# Fitting a minibinder to a Lactococcus YdhG-like protein

A tyrosine on a loop of the target sat between the first and third helices of a 70-residue minibinder, surrounded by side chains from both. The target was a YdhG-like domain-containing protein from Lactococcus.

Target sequence: MEFEDYFKNDELMNTVRETVKLVFPEAQERISYGMPAWFKDKNVLIYASPQKKHLGIYPKPNFIENNSASLKEQYECSKVTIKVPYDVETNELKRLVSEIVKWNLGH

Starting binder: NMAYYRLESIFLKLKSQILSSDDPKEIKALFDRISKEIARFSNKYPDDEEIQELAWQLTAASEPLKALYN

Modelled complex:
Amino acid sequence: MEFEDYFKNDELMNTVRETVKLVFPEAQERISYGMPAWFKDKNVLIYASPQKKHLGIYPKPNFIENNSASLKEQYECSKVTIKVPYDVETNELKRLVSEIVKWNLGH
Amino acid sequence: NMAYYRLESIFLKLKSQILSSDDPKEIKALFDRISKEIARFSNKYPDDEEIQELAWQLTAASEPLKALYN
């Protein structure tokens, strides 16, 4: 599955893509280990992939660890996964993705 | 970094076996092996930033594979 295929008729994936580009226009887009990813040089800023029942958002583990309390009030999380429901408000998804990308750029 | 390429190779081999299988029990066993190998390398090389980054990337990339045995 090619990178561009993930954005055909997927409003939430397009929101992720547009948000990353807004926050960090130089982000490189590629498939990394079978999943859409956004890079700064050789370091991944964020992974995102649609799942059957949720949008999977995969920040670096230190983002989840350092933001655990607030994230778990809104989302089901693991050490590496934030499960975003498909009915998420567009502005909230933009906020979450922006926060993740800014975190990874600053740390 | 030999350990980096070894972990990457293990992941790609096990993912290929998962994608070739139609048995959910076999797929789950292969997924558990991926998780175990990632943990083994991460624990063996705790200060290797390249291996820690790879371990995170492979953990994230393995999450969608769970759908194949659920």
């Amino acid at each position: 599955m090619e990178f561009e295929d993930y954005f055909k008729n997927d409003e939430l994936m397009n929101t992720v893509r547009e948000t990353v580009k807004l926050v960090f226009p130089e982000a490189q887009e590629r498939i990394s280990y079978g999943m859409p990813a956004w890079f700064k040089d050789k370091n991944v800023l964020i992974y995102a992939s649609p799942q059957k029942k949720h949008l999977g958002i995969y920040p670096k583990p230190n983002f989840i660890e350092n933001n655990s309390a607030s994230l778990k009030e809104q989302y089901e999380c693991s050490k590496v996964t934030i499960k975003v429901p498909y009915d998420v408000e567009t502005n909230e998804l933009k906020r979450l993705v922006s926060e993740i990308v800014k975190w990874n750029l600053g740390h | 970094n030999m350990a980096y390429y070894r972990l990457e190779s293990i992941f790609l081999k096990l993912k290929s076996q998962i994608l070739s299988s139609d048995d959910p029990k076999e797929i789950k066993a292969l997924f558990d092996r991926i998780s175990k190998e990632i943990a083994r390398f991460s624990n063996k090389y705790p200060d290797d930033e390249e291996i820690q980054e790879l371990a995170w990337q492979l953990t994230a990339a393995s999450e969608p594979l769970k759908a194949l045995y659920n």

The binder's third helix ran past this residue, Tyr33, and across target strands carrying Val44, Tyr47 and Tyr58. Each step mutated the best design so far, called the template. All structures and changes in binding were computed, and none was checked by measurement.

1. The first step combined K15W and A60I. Binder Lys15 had hydrogen-bonded to the backbone of target Tyr33, while Ala60 lay against target Tyr47 and Tyr58. The pair was strongly disfavored by the calculation and was dropped. The variant could not be placed reliably, and either the lost bond or the added bulk may have been responsible.

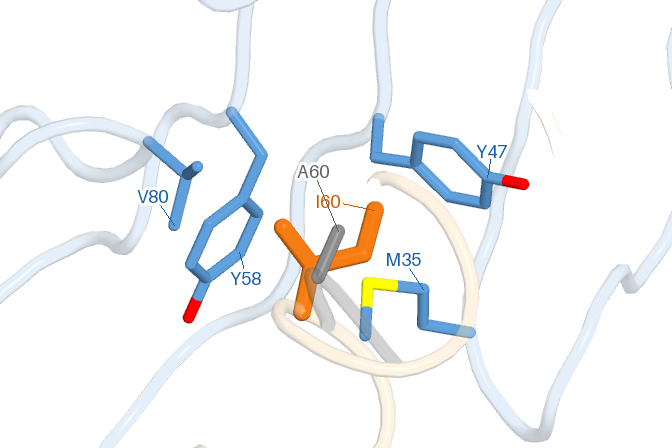
A60I beside target Met35, Tyr47, Tyr58 and Val80, with the old side chain gray, the new one orange and target residues blue. Here and below, any dashes link polar atoms that lie close in one sampled model; the text counts only contacts that most of the models share.

2. A60V changed only the binder alanine facing target Tyr47 and Tyr58. The modelled interaction got much stronger, and this became the template. Val60 kept both tyrosines and reached target Met35, while binder Glu50 gained a salt bridge to target Lys42. Valine's extra methyl groups probably filled hydrophobic space that alanine had left empty.

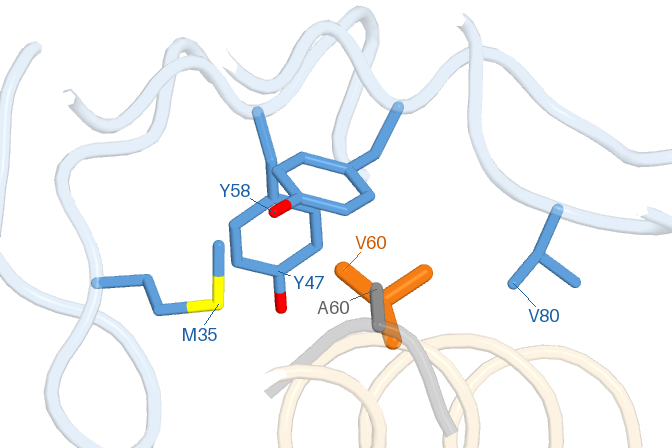
A60V among target Met35, Tyr47, Tyr58 and Val80.

3. E63F and P64I came together. Binder Glu63 had touched target Tyr58 and Val80 and hydrogen-bonded to Thr81, and binder Pro64 had rested on target Met35. The variant came out far behind in the prediction. Phe63 kept only Val80, Ile64 met Met35 and Tyr58, and binder Lys15 lost its bond to Tyr33. That distant loss suggested a shift of the whole binder, which could not be assigned to either mutation.

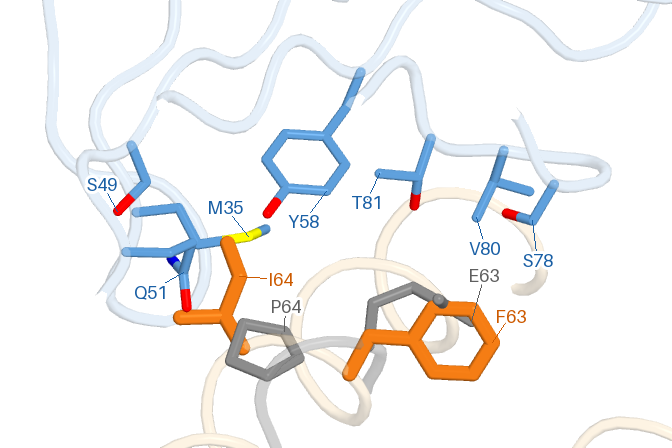
E63F and P64I with target residues including Met35, Tyr58, Val80 and Thr81.

4. E8P replaced a glutamate in the binder's first helix that both touched and hydrogen-bonded to target Tyr33. It was predicted to destabilize the complex greatly. Pro8 still met the tyrosine but made no hydrogen bond. Lacking a backbone amide hydrogen, proline may also have disturbed the helix.

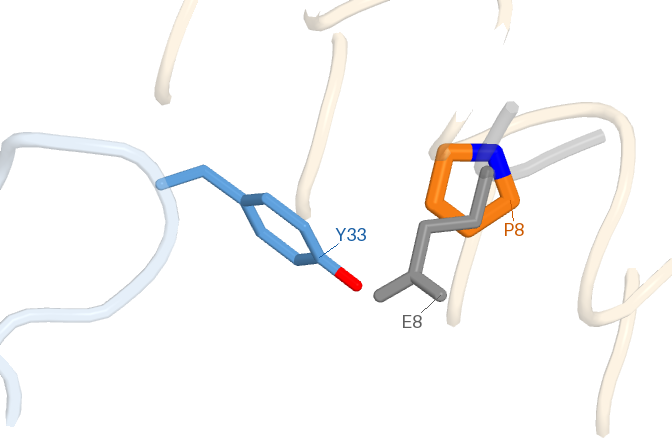
E8P next to target Tyr33.

5. F11D put aspartate in place of binder Phe11, whose ring lay against target Tyr33. The result was expected to be a much weaker binder. No dependable arrangement of the complex emerged, plausibly because an aromatic contact had given way to a charge that is costly to bury.

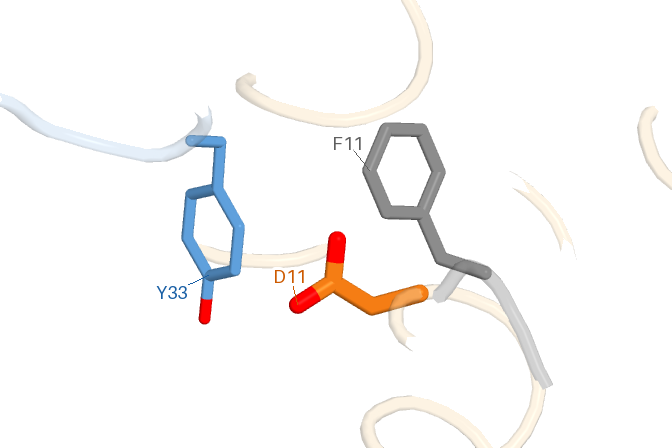
F11D and target Tyr33, with the variant laid onto the template's pose.

6. Q57D altered the binder glutamine lying among target Tyr33, Val44 and Tyr47. The modelled interaction got weaker. Asp57 kept Tyr33 and hydrogen-bonded to Tyr47 but no longer reached Val44, and binder Glu53 lost its contacts with target Asn43 and Val44. The new bond apparently did not repay the shorter reach.

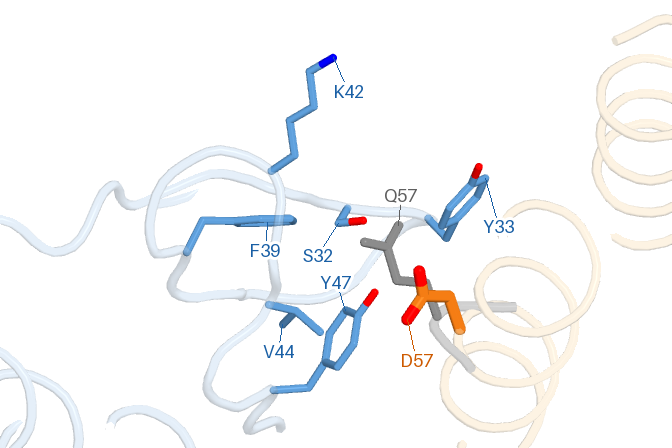
Q57D with nearby target residues, including Tyr33, Val44 and Tyr47.

7. E53M replaced binder Glu53, which touched target Asn43, hydrogen-bonded to the Val44 backbone and formed a salt bridge with Lys60. The calculation disfavored it. Met53 merely leaned on Lys60, and binder Glu50 lost its salt bridge too. Gains at binder Gln57 and Val60 seemed too small to replace charge pairing with the target's lysines.

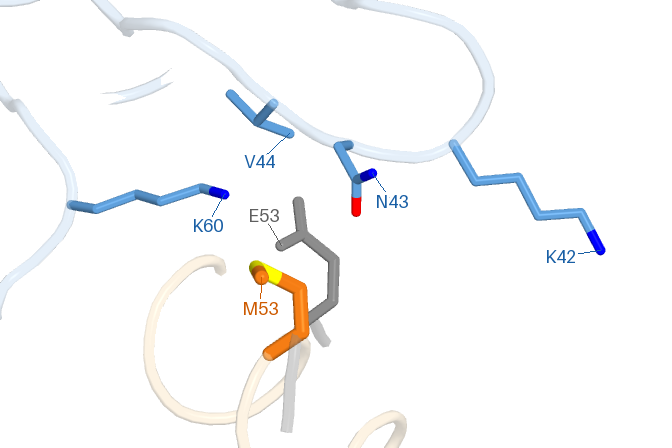
E53M near target Lys42, Asn43, Val44 and Lys60.

8. W56Y exchanged one aromatic residue for another. Binder Trp56 had contacted target Val44, Tyr47, Pro59, Lys60 and Pro61 and hydrogen-bonded to the Pro59 backbone. The variant came out about level in the prediction, so the template kept tryptophan. Tyr56 touched the same residues and bonded to the backbone of target Tyr58 instead, suggesting that another ring with a hydrogen-bond donor could do the same job.

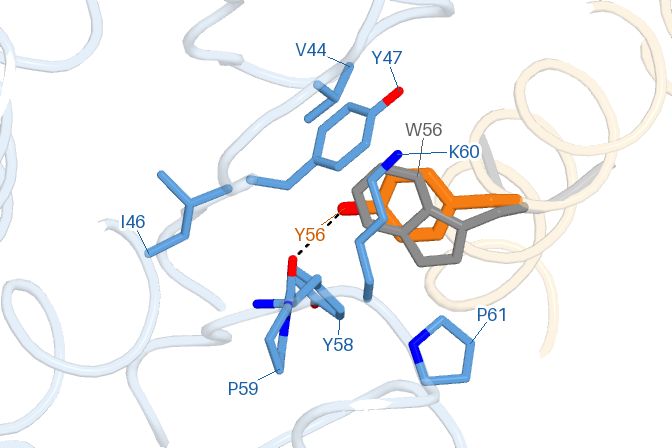
W56Y with target residues including Val44, Tyr47, Tyr58, Pro59 and Pro61.

9. V60Y placed tyrosine where binder Val60 met target Met35, Tyr47 and Tyr58. This was predicted to destabilize the complex severely. The binder could not be positioned with confidence, most likely because a space that suited valine was too small for an aromatic ring.

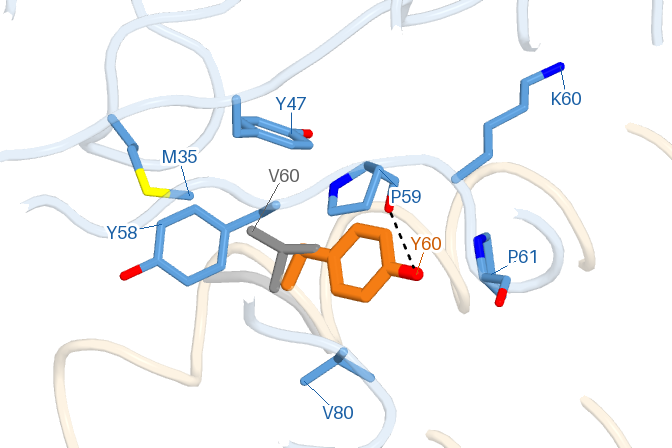
V60Y amid target residues including Met35, Tyr47, Tyr58 and Val80.

10. This step paired Q57R with E63D. Binder Gln57 had touched target Tyr33, Val44 and Tyr47, and Glu63 had engaged target Tyr58, Val80 and Thr81. The pair came out ahead in the prediction and joined the template. Arg57 kept glutamine's partners and added a hydrogen bond to the backbone of target Lys42, while Asp63 bonded to Tyr58. These gains may have outweighed the loss of binder Glu50's salt bridge and some Glu53 contacts, but neither mutation was tested alone.

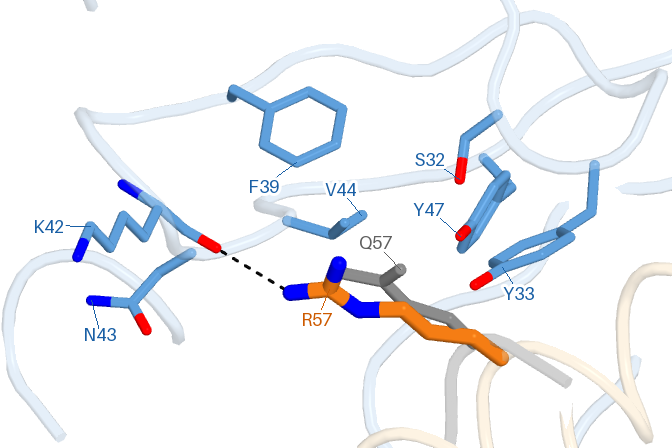
Q57R with target residues including Tyr33, Lys42, Val44 and Tyr47.

11. L58W and V60I changed binder Leu58, which adjoined target Tyr33, and Val60, which now touched target Tyr47, Tyr58 and Val80. The modelled interaction got far weaker, and no trustworthy placement was found. Crowding was plausible at either position, since both side chains grew. As in step 1, isoleucine's own effect could not be separated out.

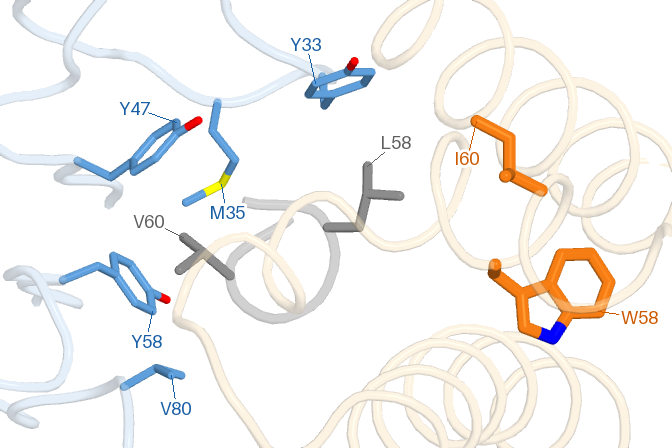
L58W and V60I laid onto the template's pose, with target Tyr33, Met35, Tyr47, Tyr58 and Val80.

12. Y4F came with D63Y. Binder Tyr4 had only grazed target Tyr33, whereas Asp63 hydrogen-bonded to target Tyr58. The variant was expected to be a weaker binder. Phe4 made no lasting contact, and Tyr63 touched Tyr58 and Val80 without the bond. Binder Thr59 and Val60 lost target Val80, and Pro64 lost target Gln51. The larger ring may have displaced these neighbors, though Y4F could also have contributed.

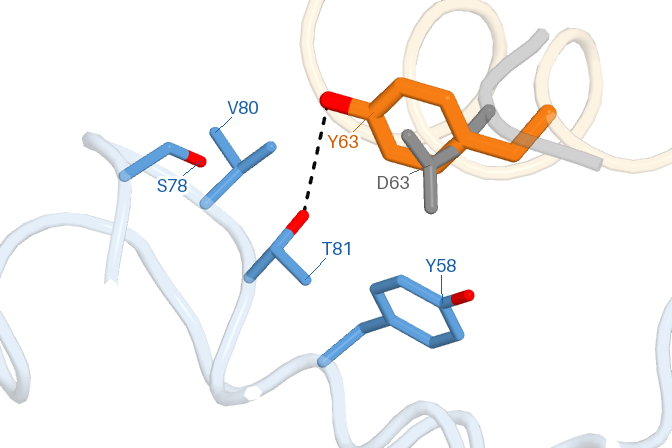
D63Y beside target Tyr58, Ser78, Val80 and Thr81.

13. L58Y changed just the binder leucine next to target Tyr33. It was heavily disfavored by the calculation, and the variant's position on the target was uncertain. Together with step 11, this suggested that position 58 had little room for a large ring.

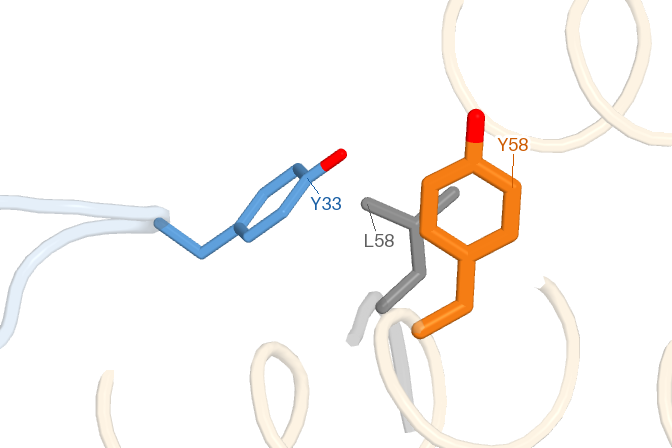
L58Y next to target Tyr33.

14. F11R swapped the binder phenylalanine resting on target Tyr33 for arginine. It fell far behind in the prediction, leaving no reliable contacts to inspect. Both charges had now fared poorly here, so the likely requirement was a nonpolar surface against the tyrosine.

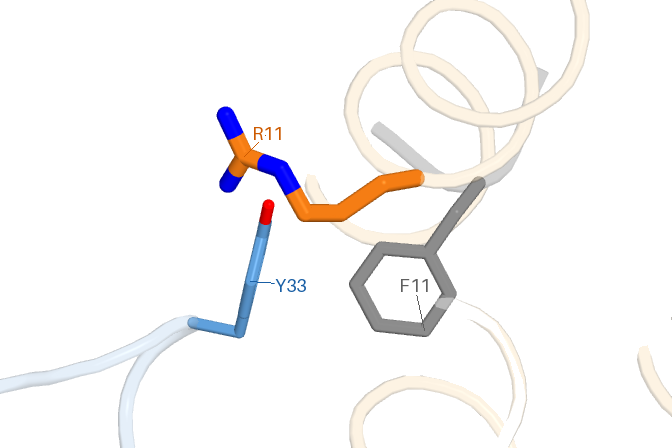
F11R and target Tyr33, with the variant superimposed on the template's pose.

15. A67D changed an alanine near the end of the binder's third helix that had no consistent contact with the target. It was predicted to stabilize the complex and was carried forward. Asp67 touched target Gln51 and Lys52 and formed hydrogen bonds with that lysine, as did the backbone of binder Asn70. The mutation probably extended the interface onto a polar loop, where the lysine's charge may also have suited an acid.

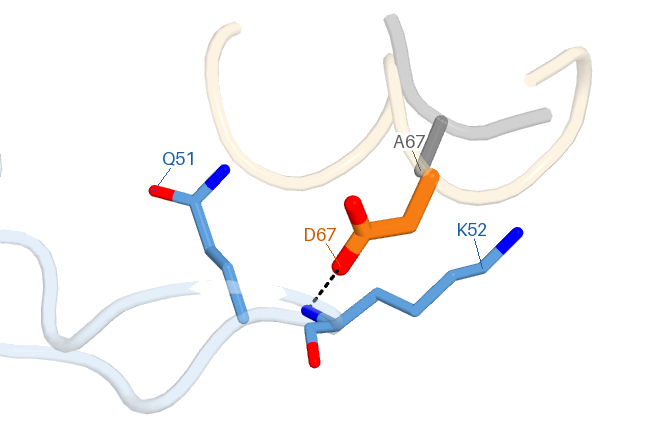
A67D beside target Gln51 and Lys52.

16. W56F replaced binder Trp56, which still bonded to the backbone of target Pro59 and touched Val44, Tyr47, Lys60, Pro61 and now Val80. The modelled interaction got weaker, and tryptophan stayed. Phe56 lost Val44 and Pro59, binder Glu53 lost its salt bridge, and Arg57 parted from target Val44 and Tyr47. Since tyrosine had been tolerated, phenylalanine's lack of a hydrogen-bond donor was a likely cause.

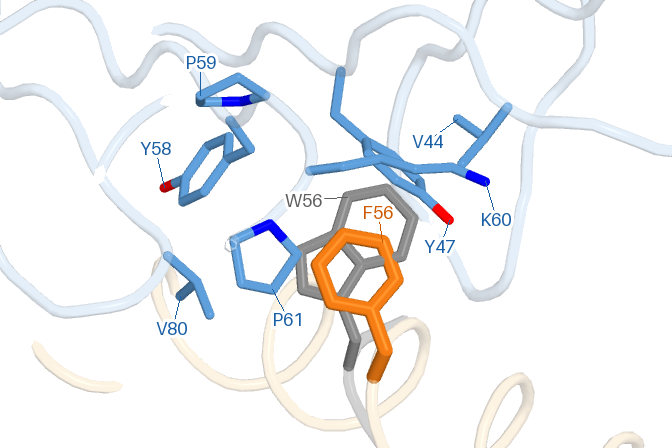
W56F with target residues including Val44, Tyr47, Pro59, Lys60 and Pro61.

The best design carried A60V, Q57R, E63D and A67D. It was expected to be a much stronger binder than the starting design, and its interface was predicted with confidence.

Final binder: NMAYYRLESIFLKLKSQILSSDDPKEIKALFDRISKEIARFSNKYPDDEEIQELAWRLTVASDPLKDLYN

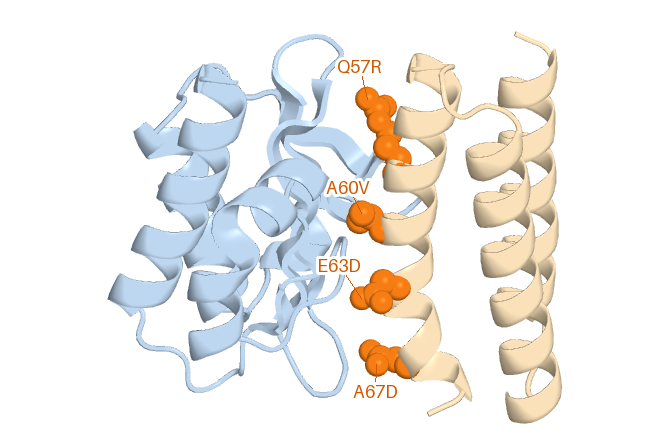
The final complex, with the target pale blue, the binder pale orange and the side chains changed by Q57R, A60V, E63D and A67D as orange spheres.

Overall, the predictions favored a binder that enclosed target Tyr33 with nonpolar Phe11 and Leu58 and hydrogen bonds from Glu8 and Lys15. Along the third helix, they favored an acid at 53 facing target Lys60, an aromatic hydrogen-bond donor at 56, and a compact valine at 60 against target Tyr47 and Tyr58. Long Arg57 and short Asp63 were favored as a pair, and Asp67 added a hold on the target's Lys52 loop.

The calculations argued against proline at binder position 8, a charge at 11, methionine at 53, phenylalanine at 56, a short acid at 57 and large rings at 58 or 60. Rings at 63 and isoleucine at 60 also came out behind, but only alongside other mutations, so the case against them was less certain.